# Editing a nanobody against a bacterial T9SS sorting-domain protein

The target is a bacterial T9SS type A sorting domain-containing protein, or one domain of it: MTYQFVPYACDSTWMITSTREIDKEKVKIYPNPTNEMVHIDGINTDVEYQLYSLSSQIIKQGTTTNKAIDLENAGFFILKVKVDGKWIIKSVVKIE

The starting nanobody, numbered sequentially along its chain, is: EVQLVESGGGLVQAGGSLRLSCVASGIDEELEWMAWYRQPPGNERDWVATIYEDKTDYADSVKGRFTVSRDNAKNTLYLQMNSLEPEDTATYYCWDALYDIWGQGTLVTVSS

A model of the two together, with the target as the first chain:
């Protein structure tokens, strides 16, 4: 790491390397936990997704609608979303 | 190119133990979500165990006997298999969720 650390502002950086890597911190799933749907913030348009159980079985997949995904059952799920050509993995919890 | 290579399979007596390894290479991100599957002779590929970040889950048939773990410094996923039974005979495959890729498999044969 380094990073040189800078916090705050400049450099480090984590920062920002001024490059094209997707900012995964910008993409957020909410509410989490949810009791109905989850919404994806940090995207400009609807995106391709795949929803999995913890047993790594695909539960549903497709393209989001209104940047949201309807979860069918309560539980812990793992969500892959494709943003700018790259998959990002997020966890999602649905409560009853 | 991302690749997964399993190893550690072999012939073992019932009641014995084996540890399988799955080495990932060619990756540009940490592999936070991986799983083991197995395909018994003449049957479909069945889920065995998953690791996602610090969470694990197991198929009922192996719970208490198998342990999945990983060593991020070596990009290696492990499956510790204890108290093996003849029904555990299968080709074991490693899977990575981010790239949706499989290894070539490693054969485990458990004799009675």
């Amino acid at each position: 790491m380094t990073y040189q650390f800078v916090p705050y502002a400049c450099d480090s950086t984590w920062m920002i390397t001024s490059t094209r890597e997707i900012d995964k911190e910008k993409v957020k799933i909410y509410p989490n936990p949810t009791n109905e749907m989850v919404h994806i913030d940090g995207i400009n348009t609807d995106v391709e997704y795949q929803l999995y159980s913890l047993s790594s079985q695909i539960i549903k997949q497709g393209t989001t609608t209104n940047k949201a995904i309807d979860l069918e059952n309560a539980g812990f799920f793992i969500l892959k979303v494709k943003v700018d050509g790259k998959w990002i993995i997020k966890s999602v919890v649905k409560i009853e | 190119e991302v690749q997964l290579v399993e190893s550690g399979g072999g012939l073992v007596q019932a009641g014995g133990s084996l540890r399988l390894s799955c080495v990932a290479s060619g990756i540009d991100e940490e592999l936070e979500w991986m799983a083991w599957y197995r395909q018994p002779p003449g049957n479909e590929r069945d889920w065995v165990a998953t690791i996602y970040e610090d969470k694990t889950d197991y198929a009922d048939s192996v719970k208490g006997r198998f342990t999945v773990s990983r060593d991020n410094a070596k990009n290696t996923l492990y499956l510790q298999m204890n108290s093996l039974e003849p029904e555990d005979t299968a080709t074991y495959y490693c899977w990575d969720a981010l790239y949706d890729i499989w290894g070539q498999g490693t054969l485990v044969t458990v004799s009675s």

The site centers on target strands carrying Y52, F76, I78, K80, W87, I89 and S91. A loop presents L54, S55 and S56, and helical residues include R20, E21 and K24.

Every structure here is a model, and every verdict on binding is a prediction computed from the modeled interface, not a measurement. Each variant is compared with the baseline, the best design up to that point.

## 1. W33Y/Y52R/W95E

We begin with three binder aromatics. W33, in CDR1, lies against target Y52, S56, I78, K80 and I89. Binder Y52, in CDR2, covers target F76, I78, I89 and S91, while W95, in CDR3, rests on target S56.

The variant is expected to be a much weaker binder. It has no reliable modeled placement, but trading two rings for charges plausibly suits this largely nonpolar surface poorly.

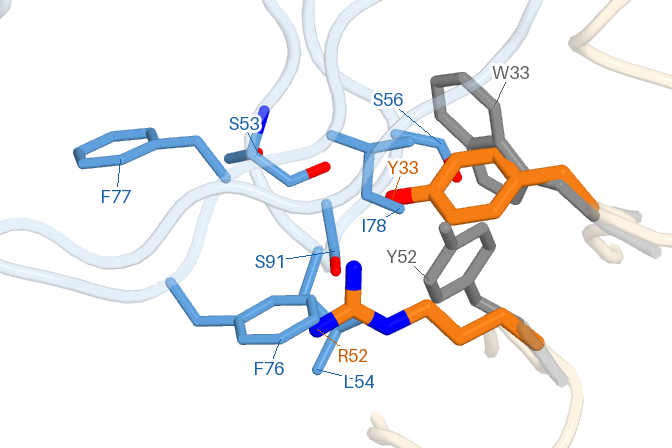
W33Y and Y52R are overlaid on the earlier pose near target S56, F76 and I78, with old side chains gray, new ones orange and target residues blue. Only one of the repeated predictions is pictured each time, with dashes for its possible hydrogen bonds; the discussion ignores those that don't recur across predictions.

## 2. E29Y/W33V/T56L

Binder E29, in CDR1, forms salt bridges with target K24 and K86. W33 hydrogen-bonds to target S56 besides covering the strands, and binder T56 grazes target L54.

Again we expect a far weaker binder. The docking is uncertain, though valine probably cannot fill the space a ring occupies.

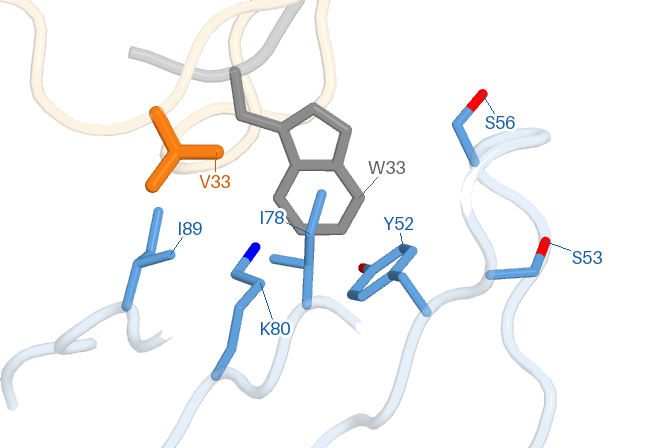
W33V is shown with target Y52, S56, I78 and I89.

## 3. E32D/A35V/Y52R

In CDR1, E32 leans on target I89 and A35 brushes target S56. Binder Y52 sits on the strands and hydrogen-bonds to the backbone of target S91.

This one is predicted to bind more weakly, and its position is unresolved. Arginine over nonpolar side chains is a suspect, though it is never tested alone.

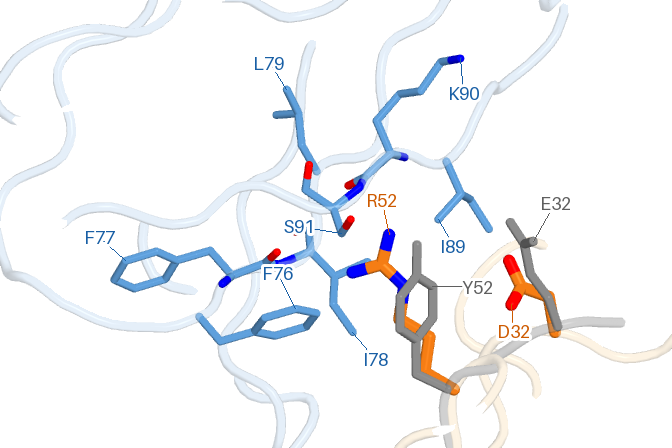
Y52R and E32D are overlaid on the earlier pose near target F76, I78 and I89.

## 4. E29Y/D57F/W95L

Binder E29 pairs with the target lysines, D57 in CDR2 touches target L54, and W95 meets target S56.

The expectation is a weaker binder. With no trustworthy complex to inspect, we cannot separate the loss of two acids from the loss of a large ring.

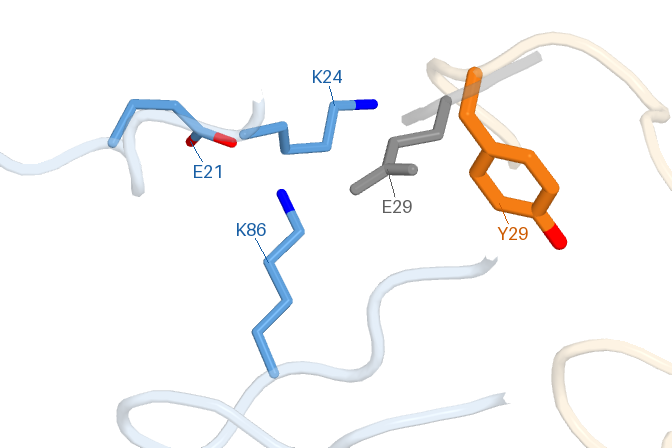
E29Y is overlaid on the earlier pose near target E21, K24 and K86.

## 5. E29Q/T50L/L98M

Alongside the salt-bridging E29, we change T50 in CDR2, which hydrogen-bonds to target S56 and the backbone of target L54. Binder L98, in CDR3, contacts target W87 and I89.

A much weaker binder is expected, with no dependable pose. Leucine lacks threonine's hydroxyl, so it may leave the target loop's polar groups unpartnered.

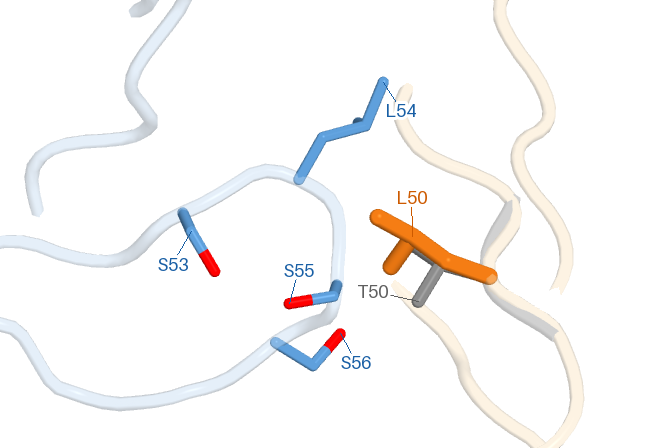
T50L is overlaid on the earlier pose beside target L54, S55 and S56.

## 6. E29W/Y52I/K55F

Binder E29 reaches target K24 and K86, while binder Y52 and K55, both in CDR2, share target F76.

The variant is expected to be a weaker binder. Its orientation is unclear, but isoleucine may cover the strands less well than a flat ring. Making side chains more hydrophobic is evidently no guarantee.

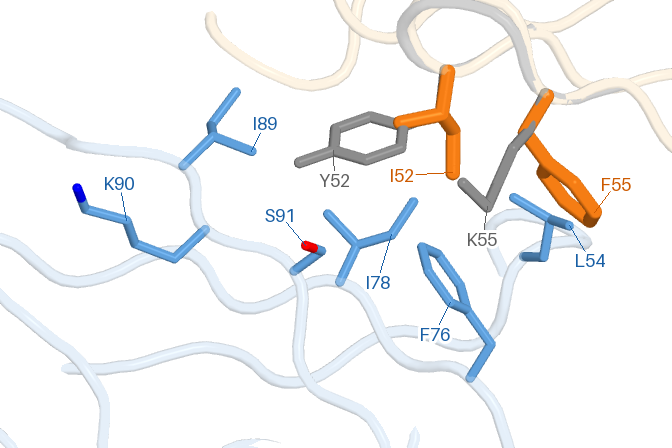
Y52I and K55F are overlaid on the earlier pose near target F76, I78 and I89.

## 7. T56N/D57S/L98G

Binder T56 skims target L54, D57 rests against it, and L98 lies on target W87 and I89.

Here we expect a binder of about equal strength, and the baseline stays. Binder N56 has no lasting contact, S57 hydrogen-bonds to the backbone of target L54, and G98 only grazes leucine's former partners. Either those contacts matter little, or the new bond offsets their loss.

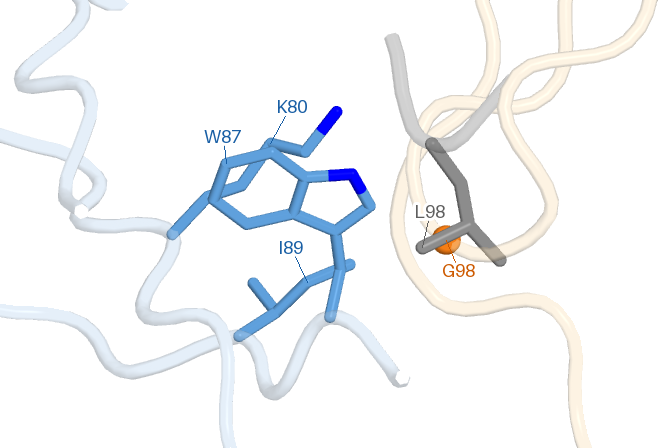
L98G is shown with target K80, W87 and I89.

## 8. W33V/T50I/W95N

Binder W33, T50 and W95 all converge on target S56, the first two through hydrogen bonds.

Predicted binding is far weaker, and the model cannot place the nanobody with confidence. Removing two rings and a hydroxyl probably dismantles the fit around that serine.

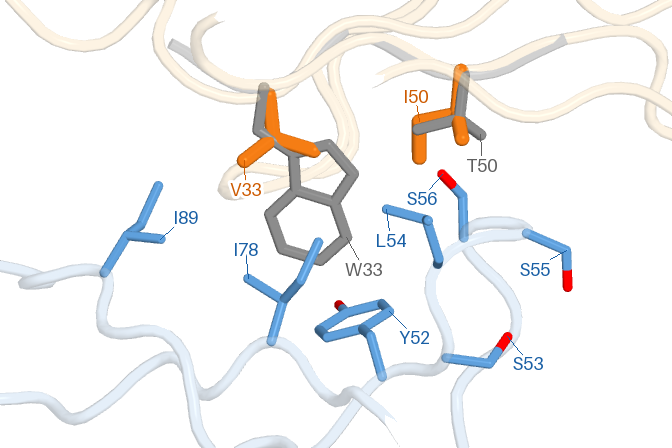
W33V and T50I are overlaid on the earlier pose near target L54, S56 and I78.

## 9. E30D/W33F/K55R

Binder E30, in CDR1, has no consistent partner. W33 spans target Y52, S56, I78, K80 and I89, and K55 touches target F76.

This variant is expected to be a much stronger binder, and all three edits enter the baseline. F33 keeps tryptophan's contacts except for target K80 and the hydrogen bond to S56. Binder R55 reaches target L54 as well as F76, while D30 stays unengaged. Binder E32 leaves target I89 and takes over the K24 salt bridge from E29.

A compact, nonpolar ring may fit the strands better, and arginine's flat end may cover more surface. We cannot credit any one edit.

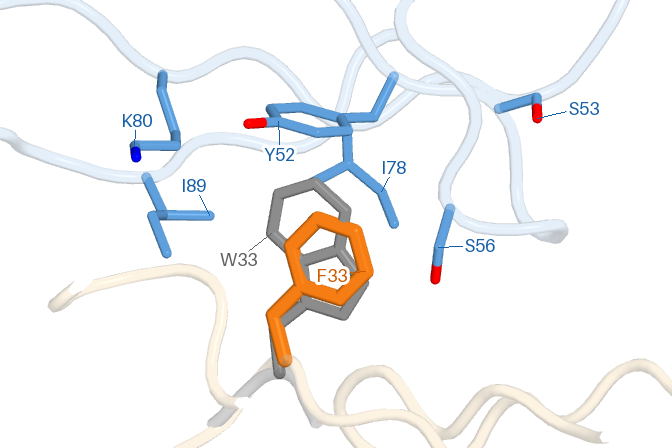
W33F is shown with target Y52, S56, I78, K80 and I89.

## 10. F33P/R55N/D57T

Binder F33 now covers target Y52, S56, I78 and I89. R55 bridges target L54 and F76, and D57 also meets L54.

We expect a much weaker binder, and no clear pose emerges. Proline removes the aromatic surface and constrains the backbone, while asparagine likely lacks arginine's reach.

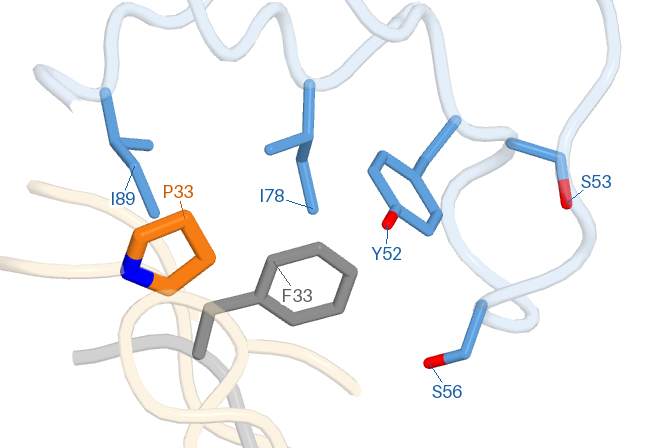
F33P is shown with target Y52, S56, I78 and I89.

## 11. E32V/T50W/L98E

Binder E32 pairs with target K24, T50 bonds to the target loop, and L98 touches target W87 and I89.

The prediction is a far weaker binder, with uncertain geometry. Valine cannot make a salt bridge, and tryptophan may be too bulky for threonine's place.

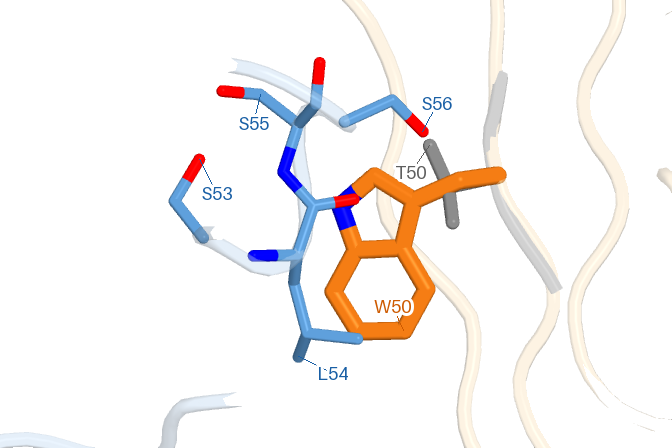
T50W is overlaid on the earlier pose beside target L54, S55 and S56.

## 12. E32L/F33Q/D57A

These edits replace the binder's E32, partner of target K24, the F33 ring over target I78 and I89, and D57 beside target L54.

The result is expected to be a much weaker binder. No placement is convincing, but an ion pair is no longer possible, and a polar amide probably substitutes poorly for the ring.

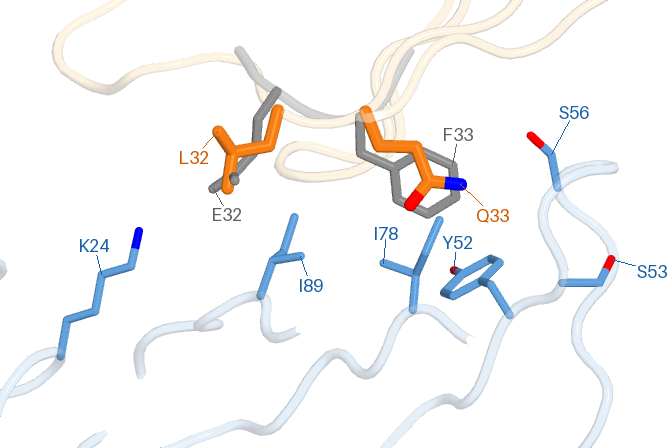
F33Q and E32L are overlaid on the earlier pose near target K24, I78 and I89.

## 13. T50H/D57V/A97Y

Binder T50 and D57 both contact target L54. A97, in CDR3, uses its backbone to hydrogen-bond with target K80.

Much weaker binding is predicted, without a settled pose. Histidine can form hydrogen bonds, but perhaps not with threonine's geometry, and tyrosine could crowd the approach to target K80.

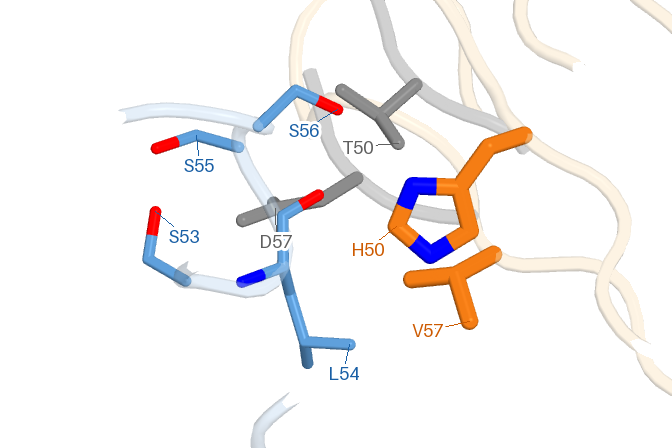
T50H and D57V are shown with target L54, S55 and S56.

## 14. Y52V/R55I/L98G

Binder Y52 covers target F76, I78, I89 and S91. R55 touches target L54 and F76, and L98 meets target W87 and I89.

We expect a far weaker binder, and this time there are contacts to read. Binder V52 retains only target I78, I55 keeps arginine's partners, and G98 makes glancing contact. Framework W47 loses its hydrogen bond to the backbone of target S55. Since L98G was tolerated in variant 7, suspicion falls on the other two edits, especially the lost ring.

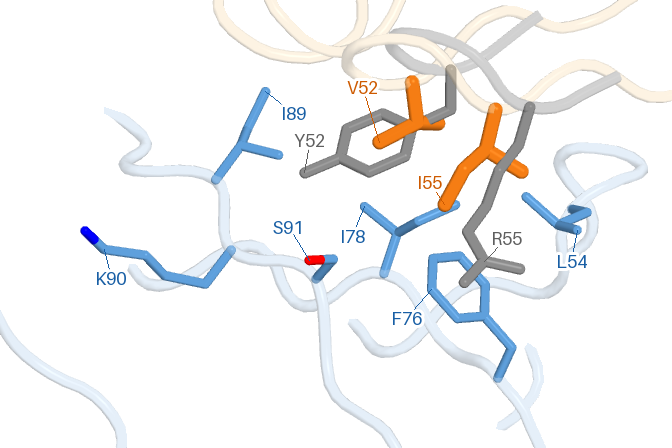
Y52V and R55I are shown with target L54, F76, I78 and I89.

## 15. F33V/R55W/L98M

Binder F33 sits over target I78 and I89, R55 over target L54 and F76, and L98 against target W87 and I89.

This too is expected to be a much weaker binder. Its docking is doubtful, as in both earlier variants with valine at 33, which again suggests that a small branched side chain cannot replace the ring.

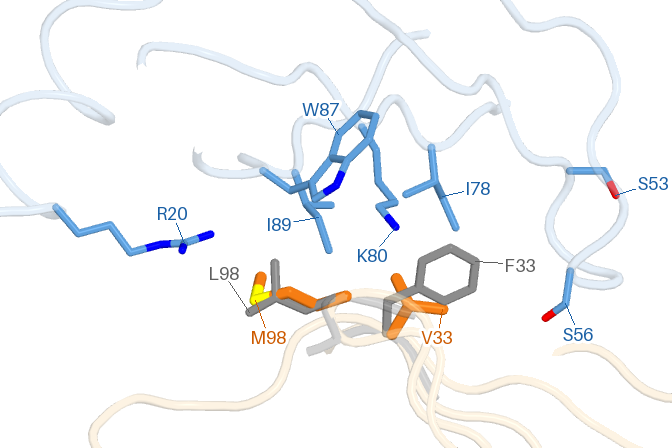
F33V and L98M are overlaid on the earlier pose near target I78, W87 and I89.

## 16. E29Q/T50W/L98W

In this baseline, binder E29 rests on target R20. T50 bonds to target L54 and S56, and L98 contacts target W87 and I89.

The modeled binding is far weaker, and the arrangement is unreliable. T50W recurs from variant 11, consistent with limited room beside the target loop.

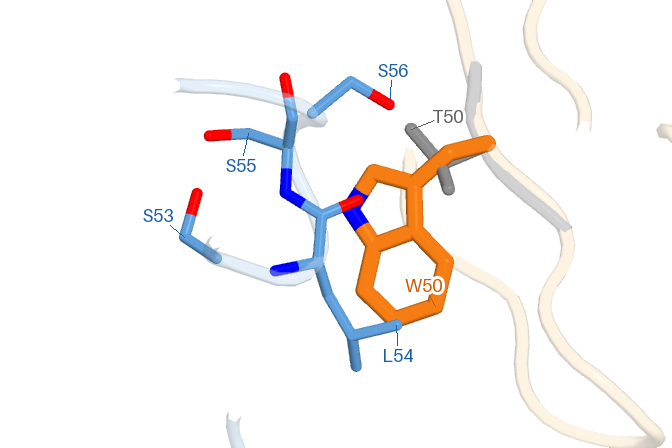
T50W is overlaid on the earlier pose beside target L54, S55 and S56.

## 17. E29D/Y52F/A97G

Binder E29 touches target R20, binder Y52 hydrogen-bonds to the backbone of target S91, and A97's backbone bonds to target K80.

The variant is expected to be a stronger binder, and its edits join the baseline. Binder F52 gives up the hydrogen bond but still covers target F76, I78, I89 and S91. D29 merely brushes target R20 and E21, and G97 keeps the K80 bond. Binder L98 leaves target I89 and adds a backbone bond to K80, while binder Y99 now contacts and hydrogen-bonds to target R20.

The ring at 52 seems to matter more than its hydroxyl, and glycine may let CDR3 settle closer, though neither edit is isolated.

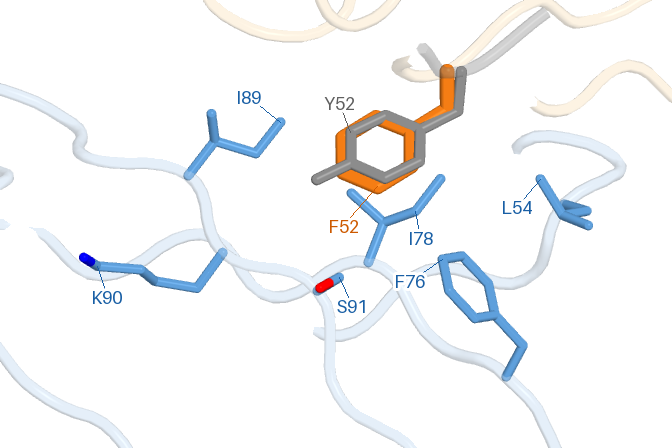
Y52F is shown with target F76, I78, I89 and S91.

## 18. D29T/T50E/D57N

Binder D29 grazes target R20 and E21, T50 bonds to target S56 and the L54 backbone, and D57 rests on L54.

Here a weaker binder is expected. E50 bonds to both the side chain and backbone of target S56 but loses the L54 backbone bond. T29 disengages and N57 hardly reaches target L54. Binder W47 gains a bond to target S56, yet R55 leaves target L54 and Y99 leaves target R20. The new hydrogen bonds apparently do not repay these losses and the likely cost of burying a charge.

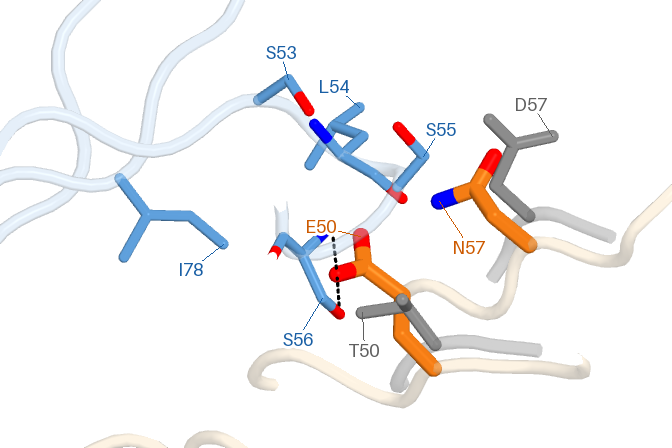
T50E and D57N are shown with target L54, S55 and S56.

## 19. E53Y/R55I/W95V

Binder E53, in CDR2, skims target S91. R55 lies on target L54 and F76, and W95 on target Y52 and S56.

We expect a much weaker binder. Y53 just brushes target I89, I55 keeps arginine's partners, and V95 has no lasting contact. Binder Y99 leaves target R20, and W47 loses its bond to the target S55 backbone. Valine is probably too short at 95. The W47 bond also vanishes in variant 14, so R55I may contribute as well.

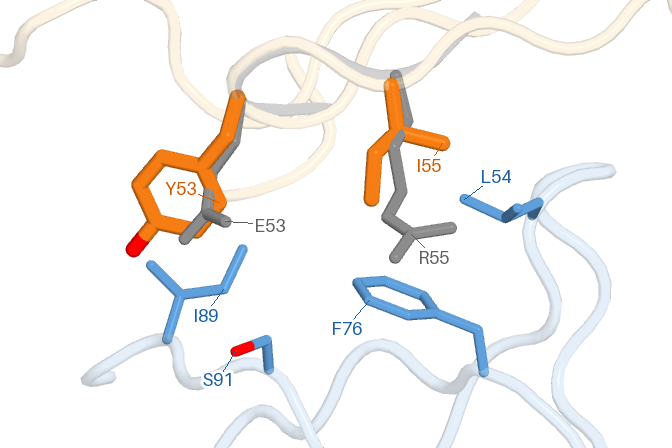
R55I and E53Y are shown with target L54, F76, I89 and S91.

## What this target wants

The best design is variant 17, carrying E29D/E30D/W33F/Y52F/K55R/A97G. It has a confidently modeled interface and is expected to be a much stronger binder than the start.

Its sequence is: EVQLVESGGGLVQAGGSLRLSCVASGIDDDLEFMAWYRQPPGNERDWVATIFEDRTDYADSVKGRFTVSRDNAKNTLYLQMNSLEPEDTATYYCWDGLYDIWGQGTLVTVSS

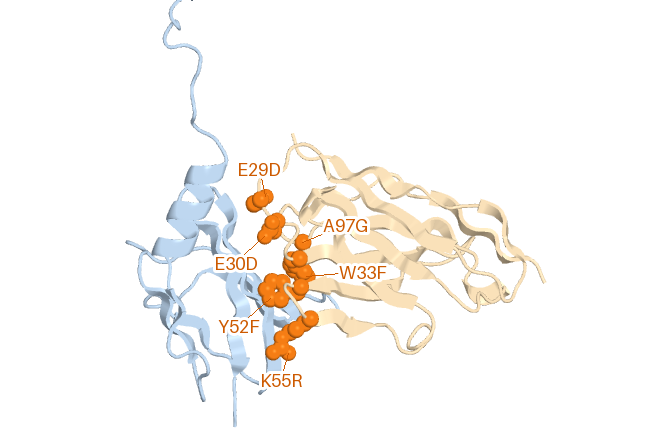
The final complex is shown with the target pale blue, the binder pale orange and side chains that differ from the start as orange spheres.

The predictions favor aromatic rings at binder positions 33 and 52, with phenylalanine at both in the best design, covering the target's nonpolar strands around I78 and I89. Against the target's L54–S56 loop, they favor the small, hydrogen-bonding T50, flanked by W47 and W95, with R55 spanning target L54 and F76.

At the edges, the best model pairs acidic E32 with target K24 and Y99 with target R20. A small residue at binder 97 accompanies backbone bonds to target K80, while binder positions 56, 57 and 98 tolerate some change.

The predictions disfavor nonaromatic residues at binder positions 33, 52 and 95, and larger or charged ones at 50. Because edits always come in groups, these preferences are inferences from recurring patterns.